# Mutating a nanobody against a Sordariomycetes protein

The target is a putative short chain type protein from Sordariomycetes, or possibly one domain of it.

Target sequence: MTADTISLAGQVAIVTGSGRENGIGAAIALALARNGANVAVNYVSEASASRAETVAKRLKAVGARATIVQADISTPEGAAKLVQKTLEAFETDKVDILGTIWPTL

Starting nanobody, numbered sequentially along the chain: EVQLLESGGGLVQPGGSLRLSCAASGRTISTYYMGWFRQAPGKGREFVATINPSGNFTYYGDSVKGRFTISRDNSKNTAYLQMNSLRAEDTAVYYCAASDRDYLVFDTPRSYDYWGQGTQVTVSS

Predicted starting complex, target first:
Amino acid sequence: MTADTISLAGQVAIVTGSGRENGIGAAIALALARNGANVAVNYVSEASASRAETVAKRLKAVGARATIVQADISTPEGAAKLVQKTLEAFETDKVDILGTIWPTL
Amino acid sequence: EVQLLESGGGLVQPGGSLRLSCAASGRTISTYYMGWFRQAPGKGREFVATINPSGNFTYYGDSVKGRFTISRDNSKNTAYLQMNSLRAEDTAVYYCAASDRDYLVFDTPRSYDYWGQGTQVTVSS
């Protein structure tokens, strides 16, 4: 067996700002997924849901588990929701990787 | 609470077609993700397809991609699965599922809270 030596196998990642298929967040999410991570794609509004769905589909195409999570991370309650729902989606008690993309970039 | 009822299953020859319906009651499904899963004897539930609330995003399991089409008609509170080019390995009980959660793993049964009773599809020569 030639193993894929992906160092992130089985790890759980959250990438904020990844719900835009052409954005930096989506690119980071895809790179993590290619290396074996399970990735949560965050989006805020219903208007952006289809873009997040498209990103999640791309992540699944490279063999990763992916979830979409609606949460407003500008509030502590929304940030906590993102983490909680990610743990539920991947049936885990920890998040291994947090990538955050803020609007100043 | 939404209740889901599948119909349209039956016996069909290889290469044939069937259309499954999933009628929802109790609540409108216009804000729900709808999915189809199937279970062959002795196996777990296999993901077949999902469709978002507006119908503009669909996602398919690799084994059915290109042959099956999921659709929905929100005015009739119903989702559909058009199954073409059926094969013996498509034989299974087909389940409709729905999710109104604020997260979703498209191909994982745990993401769907509402399930129908299933309808049998048998593909046999």
């Amino acid at each position: 067996m030639t193993a894929d030596t992906i160092s992130l196998a089985g790890q759980v990642a959250i990438v904020t700002g990844s719900g835009r298929e052409n954005g930096i967040g989506a690119a980071i999410a895809l790179a993590l997924a290619r290396n074996g991570a399970n990735v949560a794609v965050n989006y805020v509004s219903e208007a952006s849901a289809s873009r997040a769905e498209t990103v999640a589909k791309r992540l699944k195409a490279v063999g990763a588990r992916a979830t979409i999570v609606q949460a407003d991370i500008s509030t502590p309650e929304g940030a906590a929701k993102l983490v909680q729902k990610t743990l539920e989606a991947f049936e885990t008690d920890k998040v291994d990787i947090l990538g955050t993309i803020w609007p100043t970039l | 609470e939404v209740q889901l009822l599948e119909s349209g299953g039956g016996l069909v020859q290889p290469g044939g077609s069937l259309r499954l319906s999933c009628a929802a009651s109790g609540r409108t499904i216009s804000t729900y993700y709808m999915g189809w899963f199937r279970q062959a004897p002795g196996k777990g539930r296999e993901f077949v397809a999902t469709i978002n609330p507006s119908g503009n995003f669909t996602y398919y399991g690799d084994s059915v991609k290109g042959r099956f089409t999921i659709s929905r008609d929100n005015s009739k509170n119903t989702a559909y699965l058009q199954m073409n080019s059926l094969r013996a390995e498509d034989t299974a009980v087909y389940y409709c599922a729905a999710s109104d959660r604020d997260y979703l793993v498209f191909d994982t049964p745990r993401s769907y809270d509402y399930w129908g009773q299933g309808t049998q599809v048998t593909v046999s020569s």

All structures and binding outcomes here are computed predictions, and none has been checked by experiment.

## 1. What does F57R do to the starting design?

It is predicted to impair binding severely. The binder's Phe57, in CDR2, rests against Glu53 and Lys57 on a target helix, but with arginine there the complex cannot be placed reliably. Trading a flat, nonpolar ring for a positive charge beside a lysine is a plausible cause. The starting design remains the current lead.

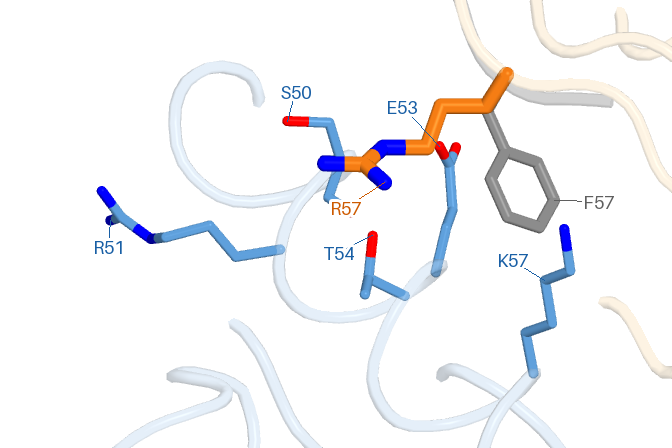
F57R is overlaid on the earlier pose near target Glu53 and Lys57, with the old side chain gray, the new one orange and target residues blue. The close-ups each come from a single predicted structure, whose polar contacts are dashed; the discussion ignores those that don't recur across predictions.

## 2. How does T58S/D102T fare?

The pair ranks far lower, and its binding pose is uncertain. In the current lead, binder Thr58 only grazes target Lys57, while Asp102 in CDR3 makes a backbone hydrogen bond with target Gln70 and a salt bridge with Lys81. Threonine cannot supply that negative charge, which makes D102T the likelier culprit, though neither mutation is tested alone.

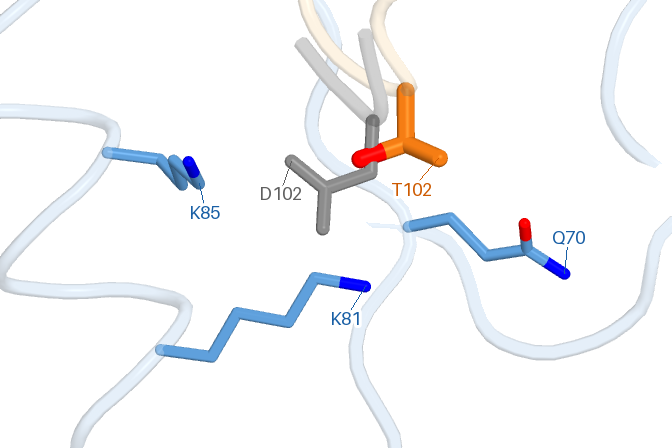
D102T is shown with target Gln70, Lys81 and Lys85.

## 3. What follows from N56R?

This mutation is computed to be strongly unfavorable. The binder's Asn56, in CDR2, has no stable target contact, yet the variant yields no dependable pose. The contacts do not explain the loss.

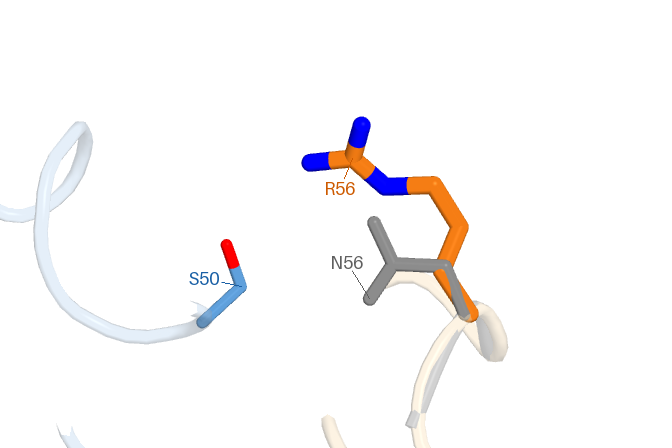
N56R is overlaid on the earlier pose beside target Ser50.

## 4. Where does F57H/V105Y rank?

It ranks far below the current lead. Histidine puts a smaller, more polar ring where Phe57 meets the target helix. In CDR3, tyrosine replaces the compact Val105, which sits against target Thr67 and Ala89, and may be too large for that space. No reliable complex emerges, so the two effects cannot be separated here.

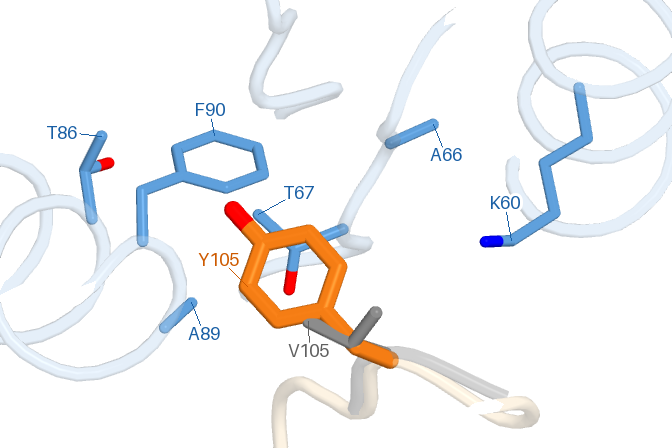
V105Y is overlaid on the earlier pose near target Thr67, Ala89 and Phe90.

## 5. What is the effect of F106M?

It is expected to hurt binding greatly. The binder's Phe106, in CDR3, lies against target Glu53 and Ile68, spanning a helix and a strand. With methionine the pose is unresolved. Both side chains are hydrophobic, so the ring's shape and rigidity probably matter.

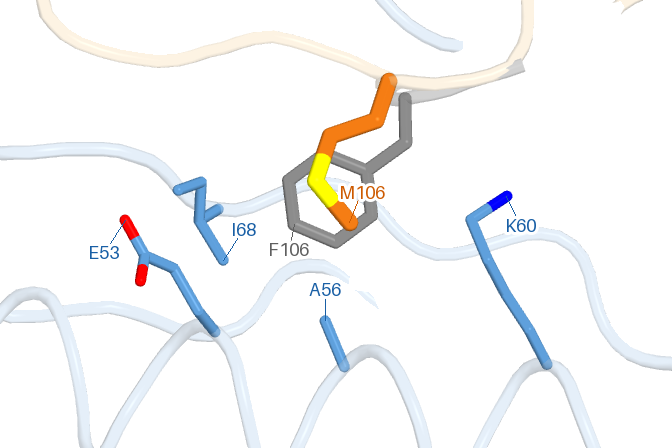
F106M is overlaid on the earlier pose among target Glu53, Ala56, Lys60 and Ile68.

## 6. How does N56W/Y59D/L104V compare?

It ranks lower, with no trustworthy pose. Y59D removes a CDR2 ring that leans on target Lys57 and Lys60. L104V alters a CDR3 residue whose backbone hydrogen-bonds to target Thr67 and Ile68, and N56W adds bulk where there was no lasting contact. Any of them could contribute.

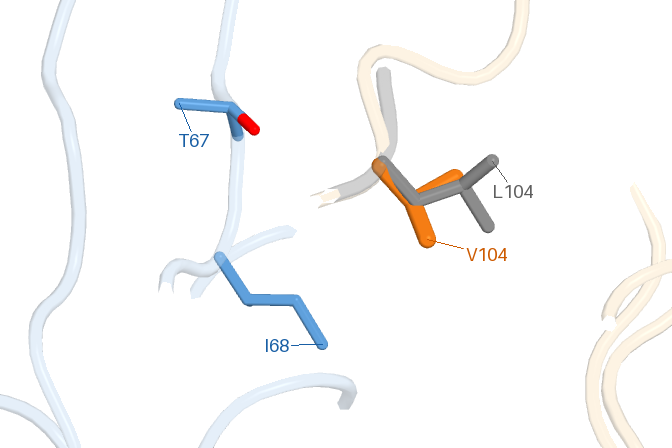
L104V is shown beside target Thr67 and Ile68.

## 7. What happens with P53R/S99N/T108E?

The combination is predicted to improve binding greatly. In CDR2, Pro53 has no persistent contact, whereas Arg53 forms a salt bridge with target Glu46. In CDR3, Thr108 only brushes target Arg65, whereas Glu108 forms a salt bridge with it. Binder position 99 has no steady partner before or after, and binder Arg110 gains a hydrogen bond to the backbone of target Ala89.

The new charge pairs are the likeliest explanation, although no single mutation can take the credit. All three are carried forward in the current lead.

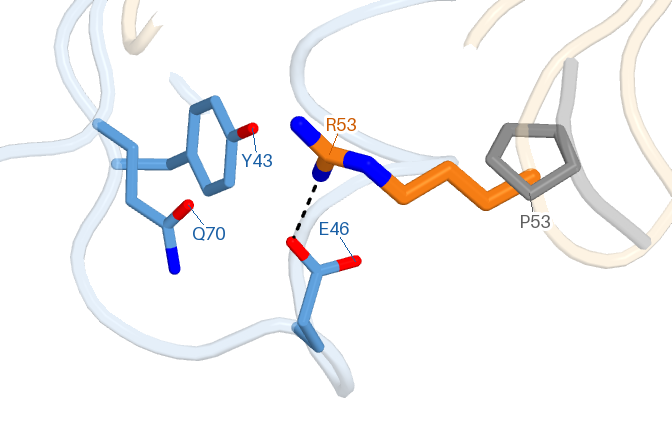
P53R is shown with target Tyr43, Glu46 and Gln70.

## 8. What does V105I change?

It is predicted to be beneficial. In the current lead, the binder's Val105 touches only target Thr67, while isoleucine also reaches Ala89 and Phe90. One extra carbon seems to fill this largely nonpolar space between strand and helix while preserving the branched shape. Ile105 joins the current lead.

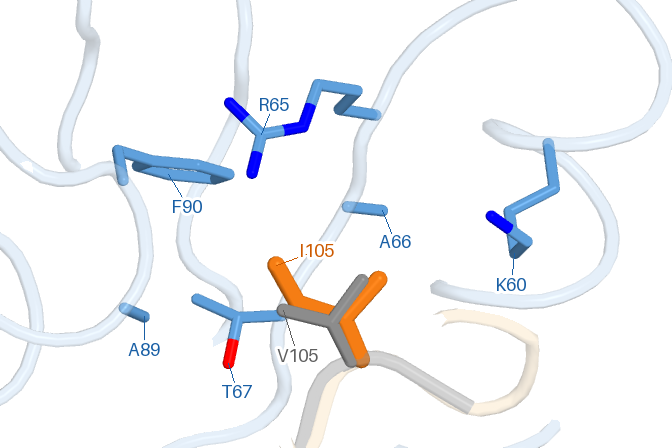
V105I is shown with target Thr67, Ala89 and Phe90.

## 9. How does D100N/D113N fare?

The pair ranks higher. Neither CDR3 position holds a target contact before or after. Elsewhere, binder Tyr103 loses touch with target Val69, and binder Phe106 with target Ile68, so the contacts do not account for the gain. Removing two negative charges might alter the loop's shape or the overall electrostatics. Both mutations are kept in the current lead.

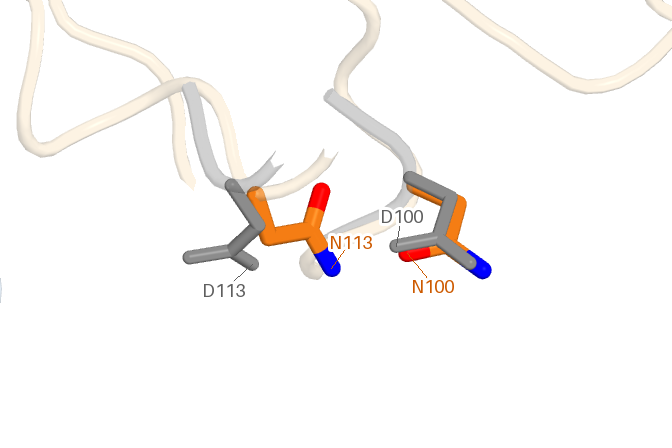
D100N and D113N are shown, with no target residue close enough to draw.

## 10. What comes of Y33W/F57W/R110Y?

This set is predicted to be strongly deleterious. In CDR1, Trp33 still meets target Ile68 but gives up tyrosine's hydrogen bond and packing with Glu53. In CDR3, Tyr110 loses arginine's salt bridge to target Glu91 and its hydrogen bond to Ala89.

The binder's Trp57 covers more of the target helix, adding Ser50 and a hydrogen bond to Thr54, but nearby binder Tyr59 parts from target Lys60. The added contacts apparently cannot offset the losses, though the blame cannot be divided from this trial.

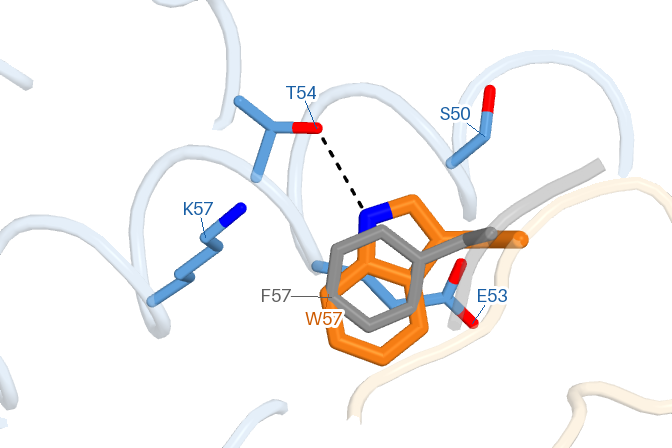
F57W is shown with target Ser50, Glu53, Thr54 and Lys57.

## 11. Where does Y59F/L104F rank?

It ranks lower than the current lead. The binder's Phe59 still lies along target Lys57 and Lys60, and Phe104 retains leucine's backbone bonds to target Thr67 and Ile68. The unchanged contacts leave open whether the missing hydroxyl or the added bulk is responsible.

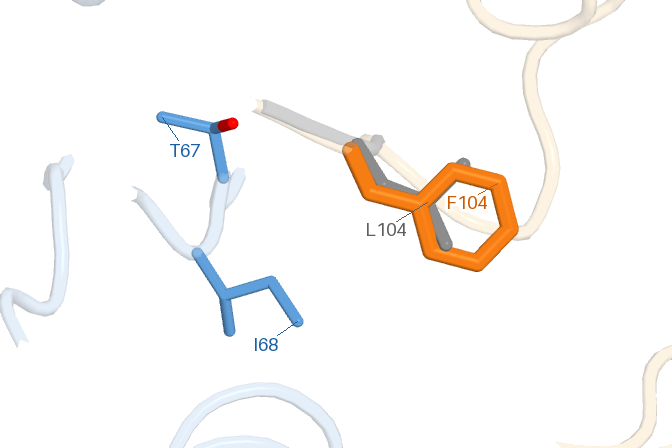
L104F is shown beside target Thr67 and Ile68.

## 12. What is the effect of Y33E?

It is predicted to be neutral. The binder's Tyr33 hydrogen-bonds to target Glu53 and touches Ile68, while glutamate loses both interactions and brings a like charge near Glu53. Binder Tyr103 regains target Val69, which may compensate in part, but the contacts explain this tolerance poorly. The current lead keeps Tyr33.

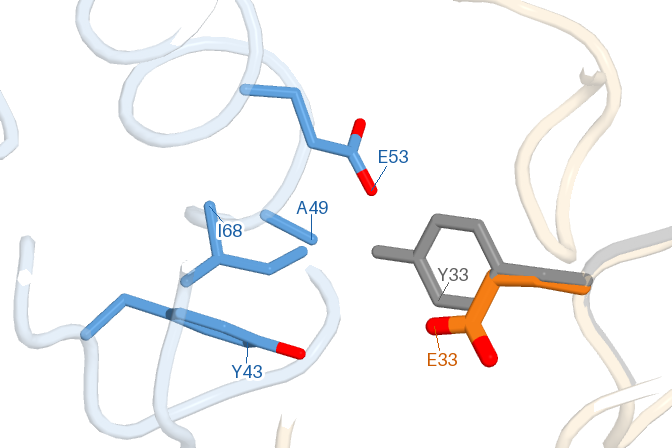
Y33E is shown with target Tyr43, Ala49, Glu53 and Ile68.

## 13. How does F106R/R110N compare?

It is computed to be highly unfavorable, and the complex has no settled arrangement. F106R puts a charge where the binder's ring meets target Glu53 and Ala56. R110N removes the charge that pairs with target Glu91. Either could be damaging, and trial 5 already suggests that position 106 is sensitive.

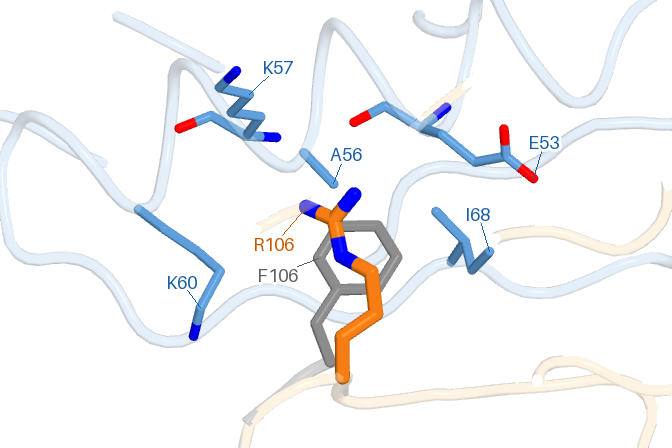
F106R is overlaid on the earlier pose near target Glu53, Ala56 and Lys60.

## 14. What happens with N52S/Y59W?

The pair is expected to hurt considerably. The binder's Asn52, in CDR2, nestles against target Glu53 and hydrogen-bonds to it, but the shorter serine hardly reaches it. Binder Trp59 keeps tyrosine's contacts with target Lys57 and Lys60. This points toward N52S, without excluding a cost from the larger ring.

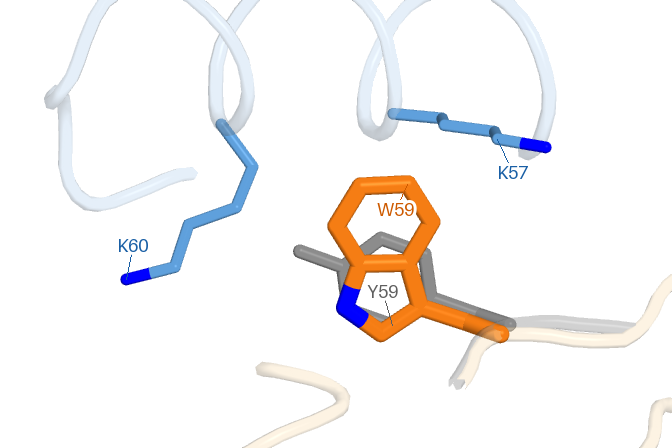
Y59W is shown with target Lys57 and Lys60.

## 15. What does Y33W do alone?

It is predicted to impair binding. Tryptophan stays against target Glu53 and Ile68 but lacks tyrosine's hydrogen bond, and binder Phe106 picks up contacts with target Lys57 and Lys60. Because Y33E loses the same bond without penalty, extra bulk disturbing the neighbors is the more consistent inference.

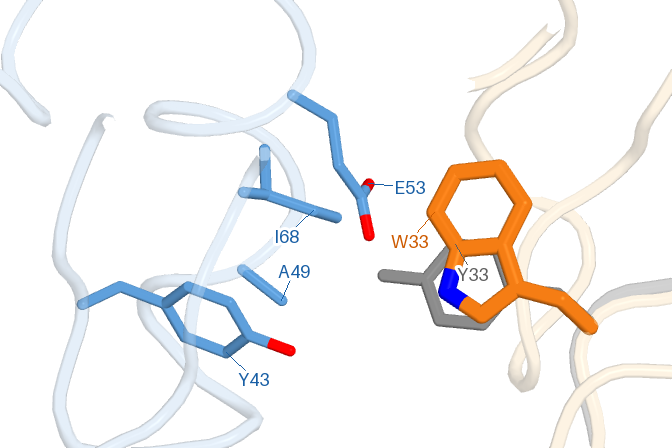
Y33W is shown with target Tyr43, Ala49, Glu53 and Ile68.

## 16. What does F57H do alone?

It ranks far lower. Histidine contacts target Ser50 and Thr54 in place of phenylalanine's partners, Glu53 and Lys57, and binder Tyr59 loses target Lys60. Together with F57R, this suggests that the site prefers a nonpolar ring. Glutamate and lysine have charged tips, but their hydrocarbon stems offer a surface for such a ring to cover.

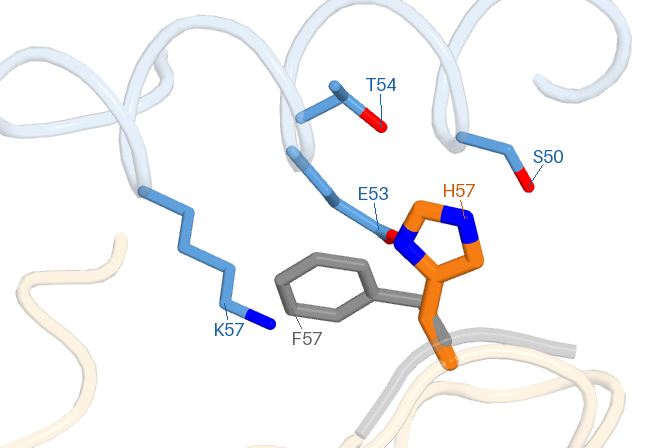
F57H is shown with target Ser50, Glu53, Thr54 and Lys57.

## 17. How does N56D fare?

It ranks about level with the current lead and is not adopted. The binder's Asn56 just skims target Ser50, while aspartate sits near the like-charged Glu53. A new salt bridge between binder Arg101 and target Glu88 may balance that repulsion. Aspartate also matches asparagine in size, unlike the arginine of trial 3.

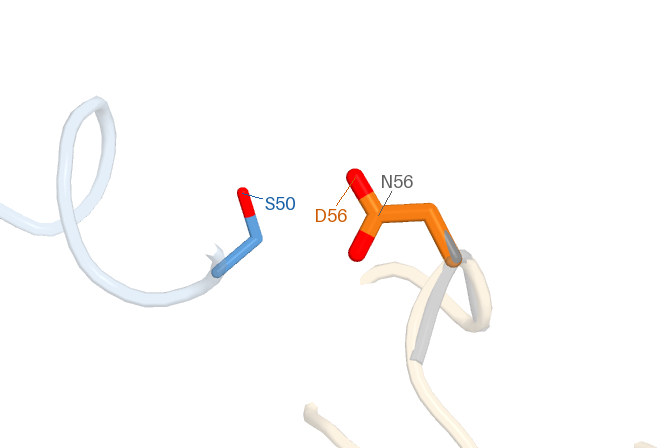
N56D is shown beside target Ser50.

## 18. What follows from L104G/R110Y?

The pair is predicted to be highly deleterious. Binder Gly104 keeps the backbone hydrogen bonds but has no side chain to lay against target Ile68, and it may loosen the loop. Binder Tyr110 touches target Glu91 but loses the salt bridge and the bond to Ala89. Packing also shifts around binder Asp102 and Tyr103. R110Y features in trial 10 too, but is never isolated.

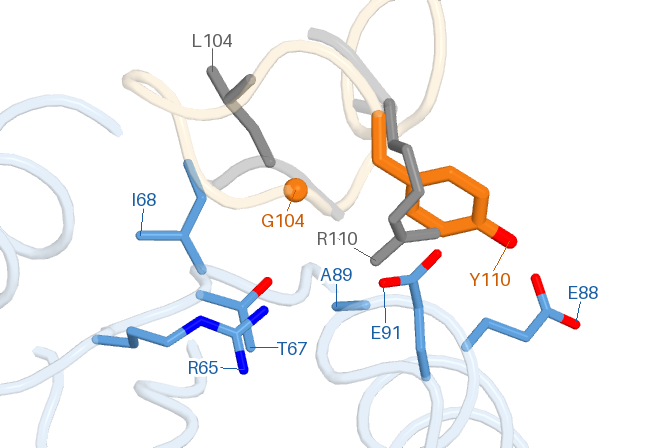
R110Y and L104G are shown with target Thr67, Ile68, Ala89 and Glu91.

## 19. What is the effect of N52F?

It is expected to hurt binding badly, and no credible pose remains. Phenylalanine is bulkier than the binder's Asn52 and cannot reproduce its hydrogen bond to target Glu53. Alongside trial 14, this suggests a need for a polar group with asparagine's reach.

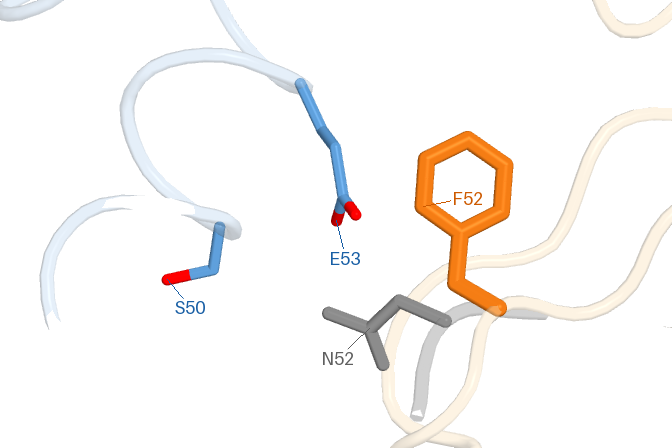
N52F is overlaid on the earlier pose near target Ser50 and Glu53.

## The resulting design and what the target favors

The best design is the lead from trial 9. It carries P53R/S99N/D100N/V105I/T108E/D113N, ranks far higher than the start and has a confidently predicted interface.

Final sequence: EVQLLESGGGLVQPGGSLRLSCAASGRTISTYYMGWFRQAPGKGREFVATINRSGNFTYYGDSVKGRFTISRDNSKNTAYLQMNSLRAEDTAVYYCAANNRDYLIFDEPRSYNYWGQGTQVTVSS

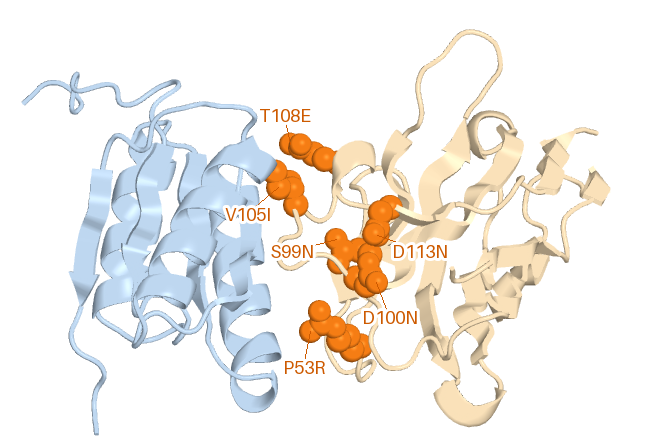
The whole final complex is shown with the target pale blue, the binder pale orange and the side chains that differ from the start as orange spheres.

The predictions favor a CDR3 that runs along the target strand from Thr67 to Gln70, held by backbone hydrogen bonds from binder Asp102 and Leu104. Beside these, binder Tyr103 covers target Lys85, Glu88 and Ala89. Binder position 105 does best with the branched, nonpolar isoleucine, and position 106 with a phenylalanine ring.

Against the target helix bearing Glu53, Lys57 and Lys60, they favor the binder's hydrogen-bonding Asn52 and nonpolar Phe57. Its Tyr59 also lies here, though it is only changed alongside other mutations. Binder position 33 accepts tyrosine or glutamate more readily than tryptophan.

Around this core, the favored design matches charges: binder Arg53 with target Glu46, Asp102 with Lys81, Asp107 with Lys60, Glu108 with Arg65, and Arg110 with Glu91. At binder positions 100 and 113, which have no target partner, a pair of neutral asparagines ranks above a pair of aspartates.

In the binder, the predictions argue against arginine at 56, arginine or histidine at 57, and replacing Asn52 or Phe106. Combinations that replace Leu104 or remove the charge at 102 or 110 also rank lower. Every variant that introduces a larger aromatic side chain falls in rank, so the predictions favor a close fit and complementary charge over added bulk.